# Fitting a nanobody to an acyl carrier protein

A single arginine stands out on a patch of protein otherwise rich in aspartate, glutamate and small or oily side chains. That patch was our binding site, on an acyl carrier protein from the bacterial candidate phyla, and our binder was a nanobody of 117 residues.

The target sequence: MDKVILDKLYQIISQHTGVDPNDISPEQDFVDDLNISELELAEIISTIEDELEIEIDPEDAKAIRTVADLAIIIEEAGYL

The starting nanobody: QVQLQESGGGLVEAGGSLRLSCLGSGLTDPFLAMGWFRQAPGKEREFVASILPSGRSTNYADSVKGRFTISRDNAKNTVYLQMSSLKPEDTAVYYCAGRSFGTPIVWGQGTQVTVSS

Backbone model:
Amino acid sequence: MDKVILDKLYQIISQHTGVDPNDISPEQDFVDDLNISELELAEIISTIEDELEIEIDPEDAKAIRTVADLAIIIEEAGYL
Amino acid sequence: QVQLQESGGGLVEAGGSLRLSCLGSGLTDPFLAMGWFRQAPGKEREFVASILPSGRSTNYADSVKGRFTISRDNAKNTVYLQMSSLKPEDTAVYYCAGRSFGTPIVWGQGTQVTVSS
């Protein structure tokens, strides 16, 4: 798991939710652990696509449950 | 108990083609990322290709780009590696791998591919 990717994710999640980045971890479920709605997650994904200049396939995005799932998808979707 | 089982390996002449398959069993949740690795005698295991659930987000090692194609069939819980334009340097044991959050990578047992000149 790329630490640079994780640090970027924590900042973006914090920006959308107000959760302290230090309280975010890879194993947390967006819905169950972070109380992030489907709409909020879609907004977070849109921000990631814009900032990292990548495209995340909607079908791959539907597989996301945890912070680490999103990090894996970013890594595999072409963040070089 | 999660298991991955490769098949389709064998002996092939240079320039030929093979299709590897990897069947997953014992899964309660599908793997997020699936892929293929290979290990030649006396070398470290190296990445070959990976694929996400959509089947559209793929990555390849530079040494196989344009020659190998990874695909997956989620209904059959299977990932494939279509190998073409095979070279003697592609000779290796090919391993299937699956990766999800919070779990170690799951490895198959490997299938031998031998490319003769």

We number residues sequentially along each chain, without an antibody numbering scheme. Every structure and every change in binding described here was computed, and none was measured in a laboratory.

At the outset, the binder's CDR1 reached target R65 and the helix carrying I72 and I73. CDR2 spanned the target from D57 and D60 to E76, while CDR3 met P26, E27, A68 and E75. Each trial mutated the best design so far, which we call the reference.

## 1. L52V and R56L

With L52V and R56L installed in CDR2, the nanobody was predicted to be an inferior binder. L52 had rested against target D60, I73 and E76, and R56 had formed salt bridges with target D57 and E59. The variant could not be placed reliably. Shorter reach or lost positive charge could each have been responsible, and we kept neither mutation.

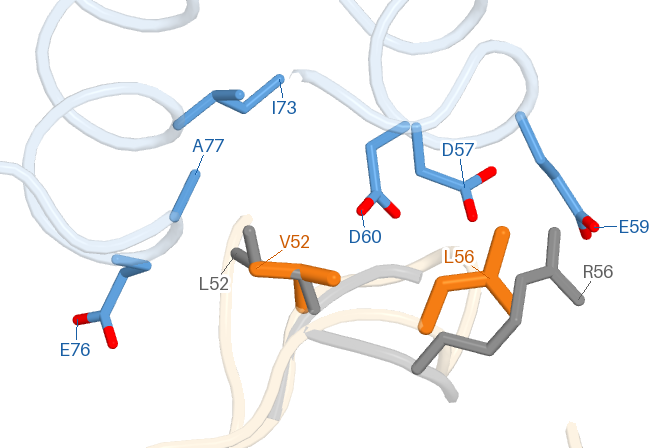
L52V and R56L, laid onto the earlier pose, with old side chains in gray, new ones in orange, and target residues including D57, E59, D60, I73 and E76 in blue. Here and below, any dashes link polar atoms that lie close in one sampled model; some don't hold up in repeat predictions, and the text doesn't count them.

## 2. T28P and T58I

The binder bearing T28P and T58I was expected to engage the target about as tightly as the reference. Neither position, in CDR1 and CDR2 respectively, touched the target consistently before or after, which plausibly explains the indifference. The reference stayed.

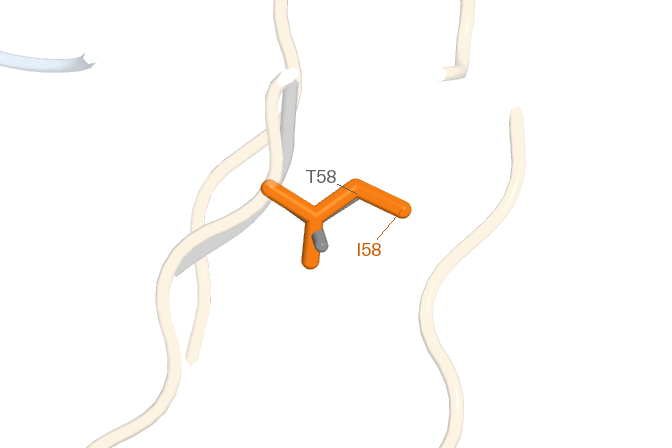
T58I, with no target residue near enough to draw.

## 3. S100L

S100L, in CDR3, was predicted to be detrimental to binding. The serine had only grazed target I72, and with leucine there, no dependable arrangement of the complex emerged. So faint a contact does not explain the loss. We kept the serine.

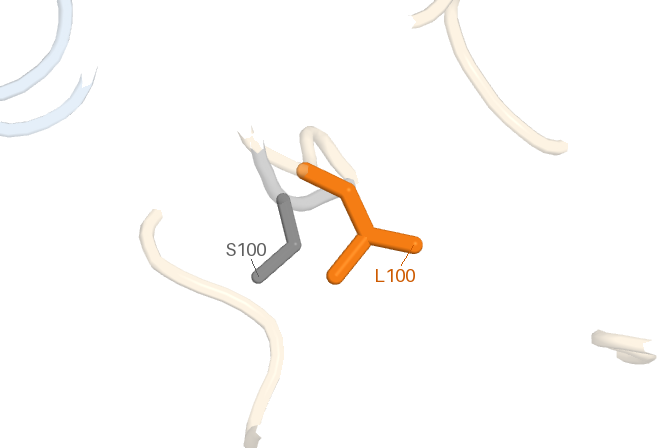
S100L, with no target residue within drawing range.

## 4. A33W and S100R

With A33W and S100R installed, the model predicted a superior binder. In CDR1, alanine had scarcely reached target I72 and E76. Tryptophan lay against I72 and hydrogen-bonded to E76, chemistry that suits a large ring with a polar NH.

R100 made no consistent contact, and the binder's R99 lost its salt bridge to target E75. The tryptophan offered the more visible explanation, but neither mutation was tested alone. Both entered the reference.

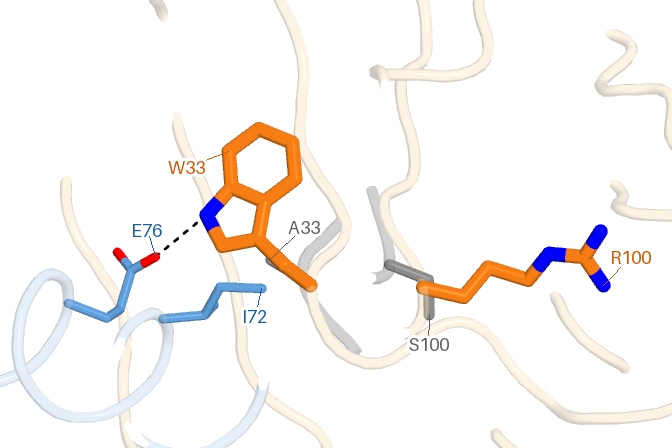
A33W and S100R, with target I72 and E76.

## 5. D29S and P53R

The binder bearing D29S and P53R was predicted to engage the target far less tightly than the reference. In CDR1, serine gave up the aspartate's salt bridge to target R65. In CDR2, proline had sat against target A63, whereas arginine paired with target D60 and made a backbone hydrogen bond with E76.

Those bonds belonged to a different binding pose, however, and a new salt bridge need not be a gain when the whole binder has moved. We discarded both mutations.

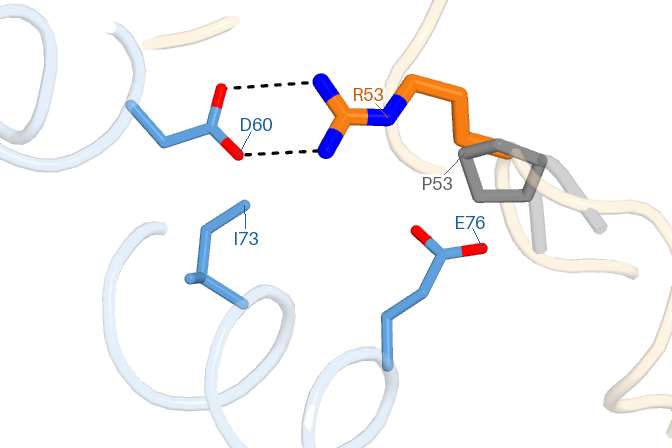
P53R with target D60, I73 and E76, the old binder laid onto the new pose.

## 6. S50I and G102Y

Together, S50I and G102Y were computed to be highly detrimental to binding. S50 in CDR2 had hydrogen-bonded to target E76, and G102 in CDR3 had brushed target A68 and D69. The pose changed, leaving isoleucine against target P26 and tyrosine against target A63. Either the missing hydroxyl or the added bulk might have displaced the binder. The reference stood.

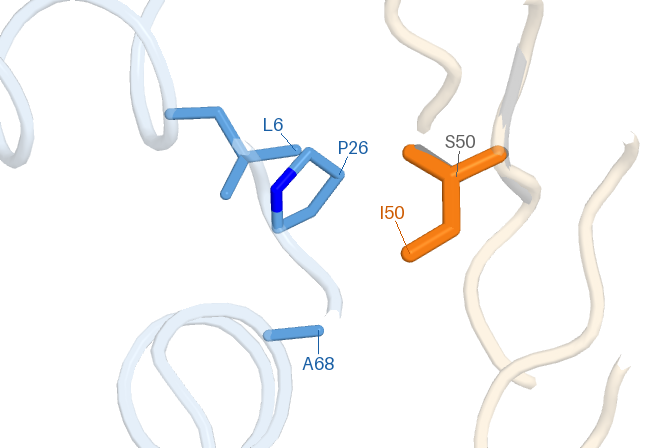
S50I with target L6, P26 and A68, the old binder laid onto the new pose.

## 7. S54W and G102Q

With S54W and G102Q installed, the predicted binder was much inferior. S54 in CDR2 had touched target D57 and held D60 through both backbone and side-chain hydrogen bonds, a fit that tryptophan would struggle to copy. Glutamine meanwhile added a side chain near target A68 and D69. With no trustworthy pose, we could not divide the blame, and both were dropped.

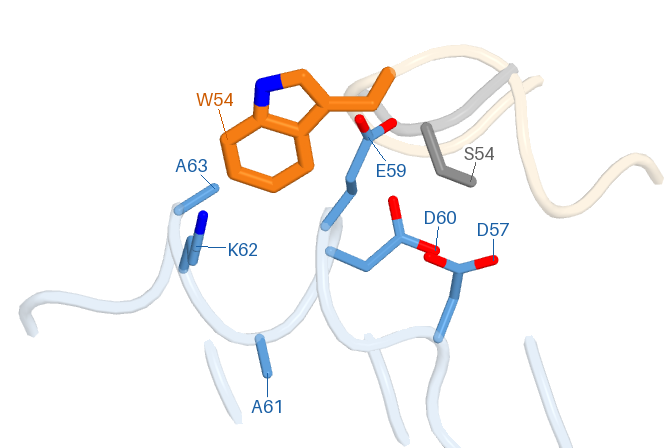
S54W laid onto the earlier pose, beside target residues including D57, E59, D60 and A63.

## 8. S57Y

The binder bearing S57Y was expected to hold the target far less tightly than the reference. This CDR2 serine had hydrogen-bonded to target D60, and the tyrosine variant found no convincing placement. Tyrosine also has a hydroxyl, but carries it beyond a bulky ring, so we inferred that this position needed a compact donor. Serine remained.

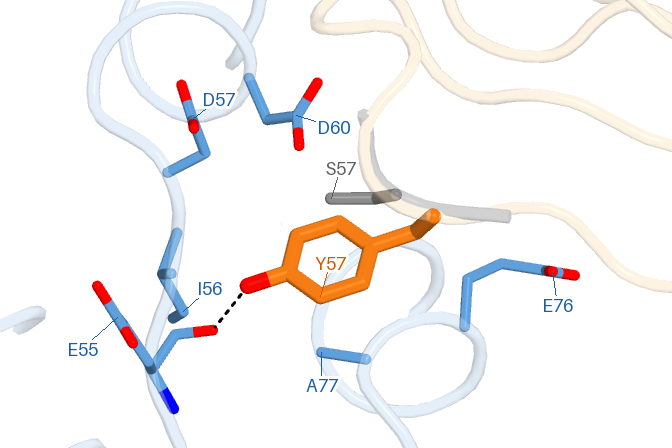
S57Y among target residues including D57, D60, E76 and A77.

## 9. D29L

D29L was predicted to be roughly neutral for binding. The salt bridge to target R65 gave way to leucine lying against that same arginine, whose long side chain offers some nonpolar surface. The charge pair therefore seemed replaceable. That cast suspicion on P53R in trial 5, although serine at 29 was never tested alone. We kept D29.

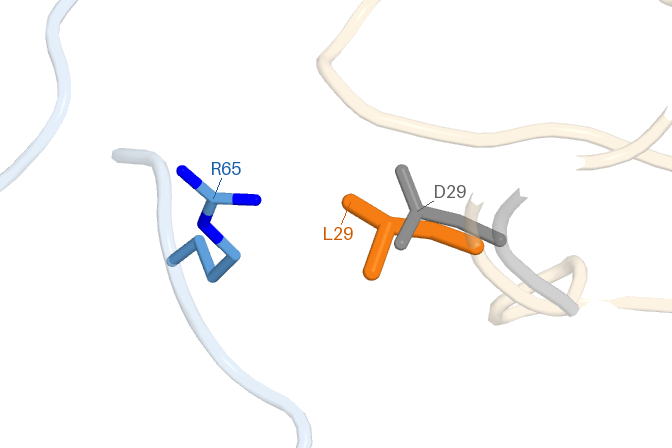
D29L beside target R65.

## 10. S57T and F101Y

With S57T and F101Y installed, the nanobody was modelled as a superior binder. Threonine preserved the hydrogen bond to target D60 and, with its extra methyl group, also touched target E76. The binder's W33 gained packing against E76 too.

In the reference, F101 of CDR3 had by now settled against target R65, with a backbone hydrogen bond to D69. Tyrosine kept both, adding a hydrogen bond to R65 and contact with target T66. Either mutation could have helped, and both were carried forward.

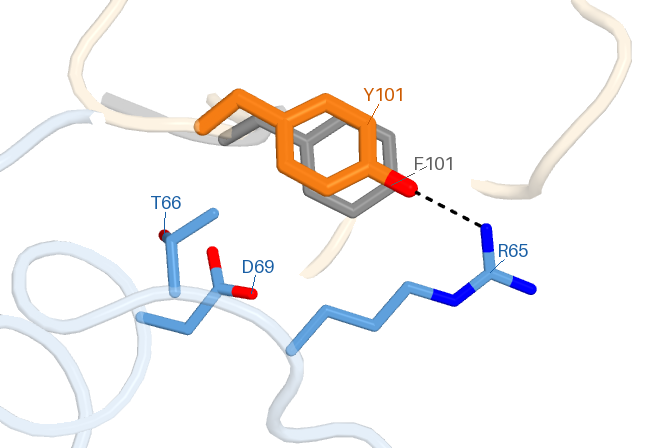
F101Y with target R65, T66 and D69.

## 11. T57N and Y101F

The binder bearing T57N and Y101F was predicted to engage the target much less tightly than the reference. Asparagine hardly reached target D60, losing threonine's hydrogen bond and its contact with E76. Phenylalanine left target R65, T66 and D69 for M1, P26 and A68. Because phenylalanine had served in earlier references, we suspected the asparagine, without being able to isolate it. Neither was kept.

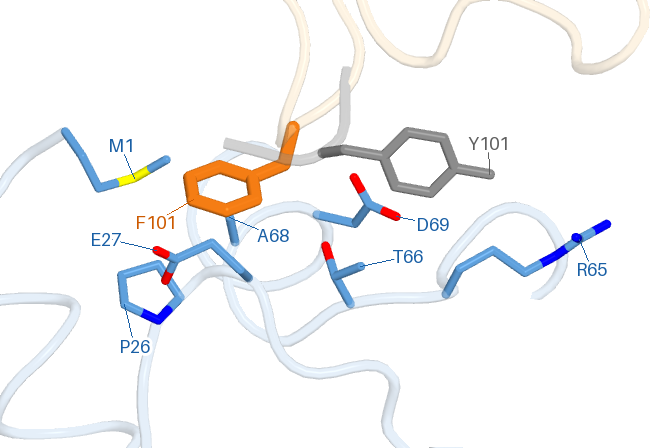
Y101F with target residues including M1, P26, R65, T66, A68 and D69.

## 12. Y101G

Y101G was predicted to be beneficial for binding. Removing the ring erased its contacts with target R65 and T66, leaving just the backbone hydrogen bond to D69. The tyrosine's side-chain contacts were evidently dispensable. Lost contacts cannot explain a gain, but glycine may have let CDR3 settle more comfortably. This became the reference.

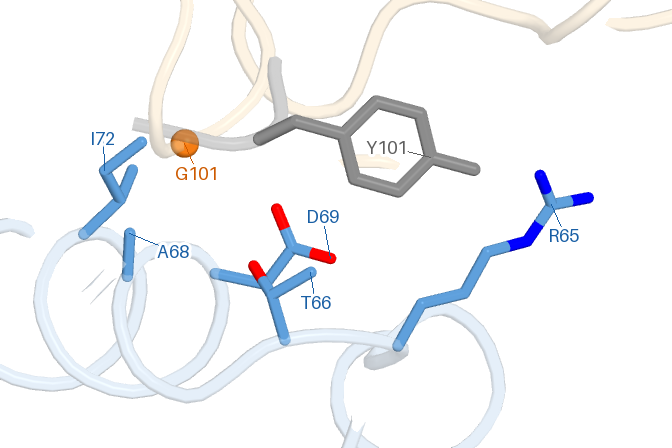
Y101G with target R65, T66, A68, D69 and I72.

## 13. P53K and S54I

With P53K and S54I installed, we obtained a far inferior binder by prediction, and no reliable pose. Proline had met target A63, and serine had bonded to target D60. Lysine removed the proline's constraint on the loop, while isoleucine removed the hydroxyl. Either could have disturbed the CDR2 turn, so we kept the originals.

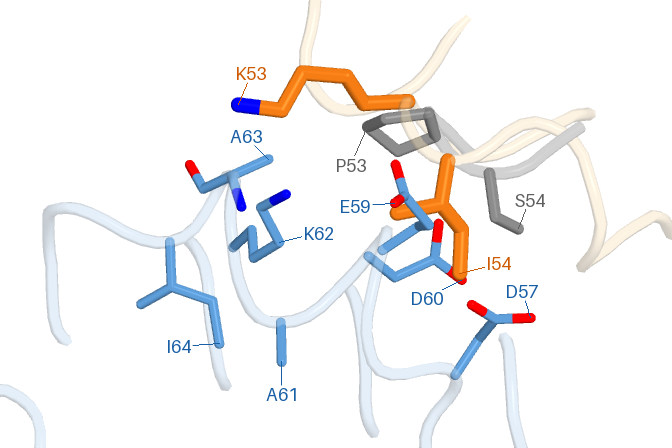
S54I and P53K laid onto the earlier pose, near target residues including D57, D60 and A63.

## 14. L52V and G101E

The binder bearing L52V and G101E was expected to engage the target far more weakly than the reference. Valine again shortened the side chain spanning target D60, I73 and E76. Glutamate brought negative charge to a position whose backbone had bonded to target D69, inviting repulsion. The model gave no firm placement to distinguish these explanations, and the reference stayed.

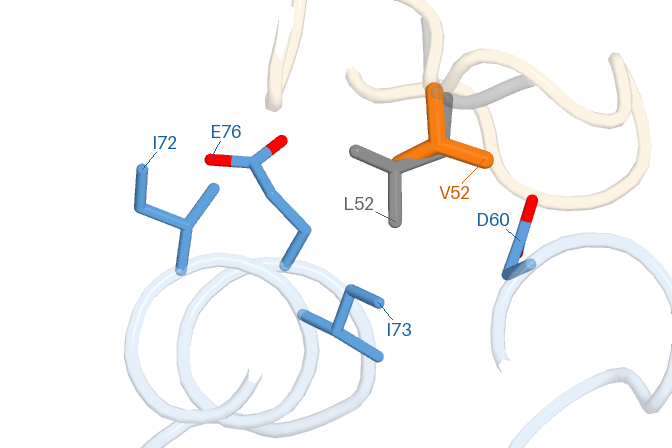
L52V laid onto the earlier pose, with target D60, I72, I73 and E76.

## 15. W33E and L52H

W33E with L52H was computed to be severely detrimental to binding. Glutamate replaced the ring covering target I72 and E76, putting an acid where a hydrogen-bond donor had faced an acid. Histidine put a polar ring where leucine had met target I73. Both looked poorly matched, though without a credible pose this remained inference. We retained neither.

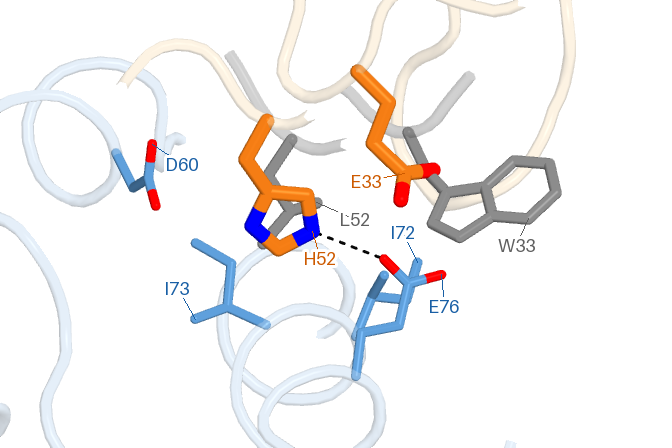
L52H and W33E with target D60, I72, I73 and E76.

## 16. G101N

With G101N installed, the nanobody was predicted to be a much inferior binder. Asparagine kept the backbone hydrogen bond to target D69 and even added contact with T66, so the contacts did not explain the loss. Nor did size alone, since larger aromatic residues had been tolerated here. Glycine stayed.

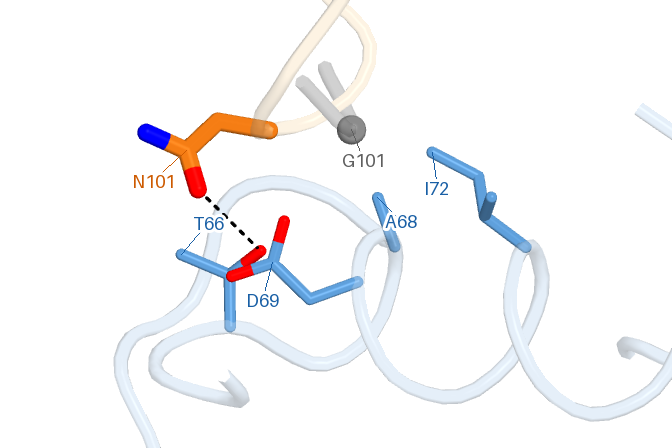
G101N with target T66, A68, D69 and I72.

## The best design

The overall best came from trial 12. It differed from the start by A33W, S57T, S100R and F101G, and its predicted binding was far better, with a confidently modelled interface.

The final sequence: QVQLQESGGGLVEAGGSLRLSCLGSGLTDPFLWMGWFRQAPGKEREFVASILPSGRTTNYADSVKGRFTISRDNAKNTVYLQMSSLKPEDTAVYYCAGRRGGTPIVWGQGTQVTVSS

In this complex, the binder's R100 had found partners: a salt bridge to target D69 and a hydrogen bond to the backbone of A63, despite the like charge of R65 nearby. The binder's R99 lay against target I72.

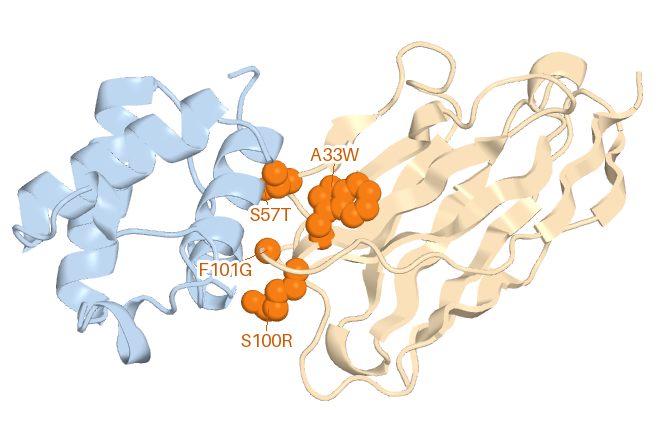
The whole final complex, with the target in pale blue, the binder in pale orange, and side chains that differ from the start as orange spheres.

## What this target wanted

The predictions favored nonpolar cover over target I72 and I73, supplied by binder L32, W33 and L52, with hydrogen-bond donors for the surrounding acids. Binder S54 and T57 offered compact hydroxyls to target D60, while W33, S50 and N59 bonded to target E76. Binder P53 met target A63, and arginines at 56 and 100 paired with target D57 and D69. Glycine was the preferred residue at binder position 101, bonding to D69 through its backbone. Opposite target R65, aspartate and leucine served about equally at position 29.

The clearest things to avoid were tyrosine at binder position 57, leucine at 100 and asparagine at 101, each tested alone. On the weaker evidence of paired mutations, the predictions also favored keeping S50, L52, P53, S54, R56 and G102 intact, and keeping acidic side chains out of positions 33 and 101, which faced the target's own acids.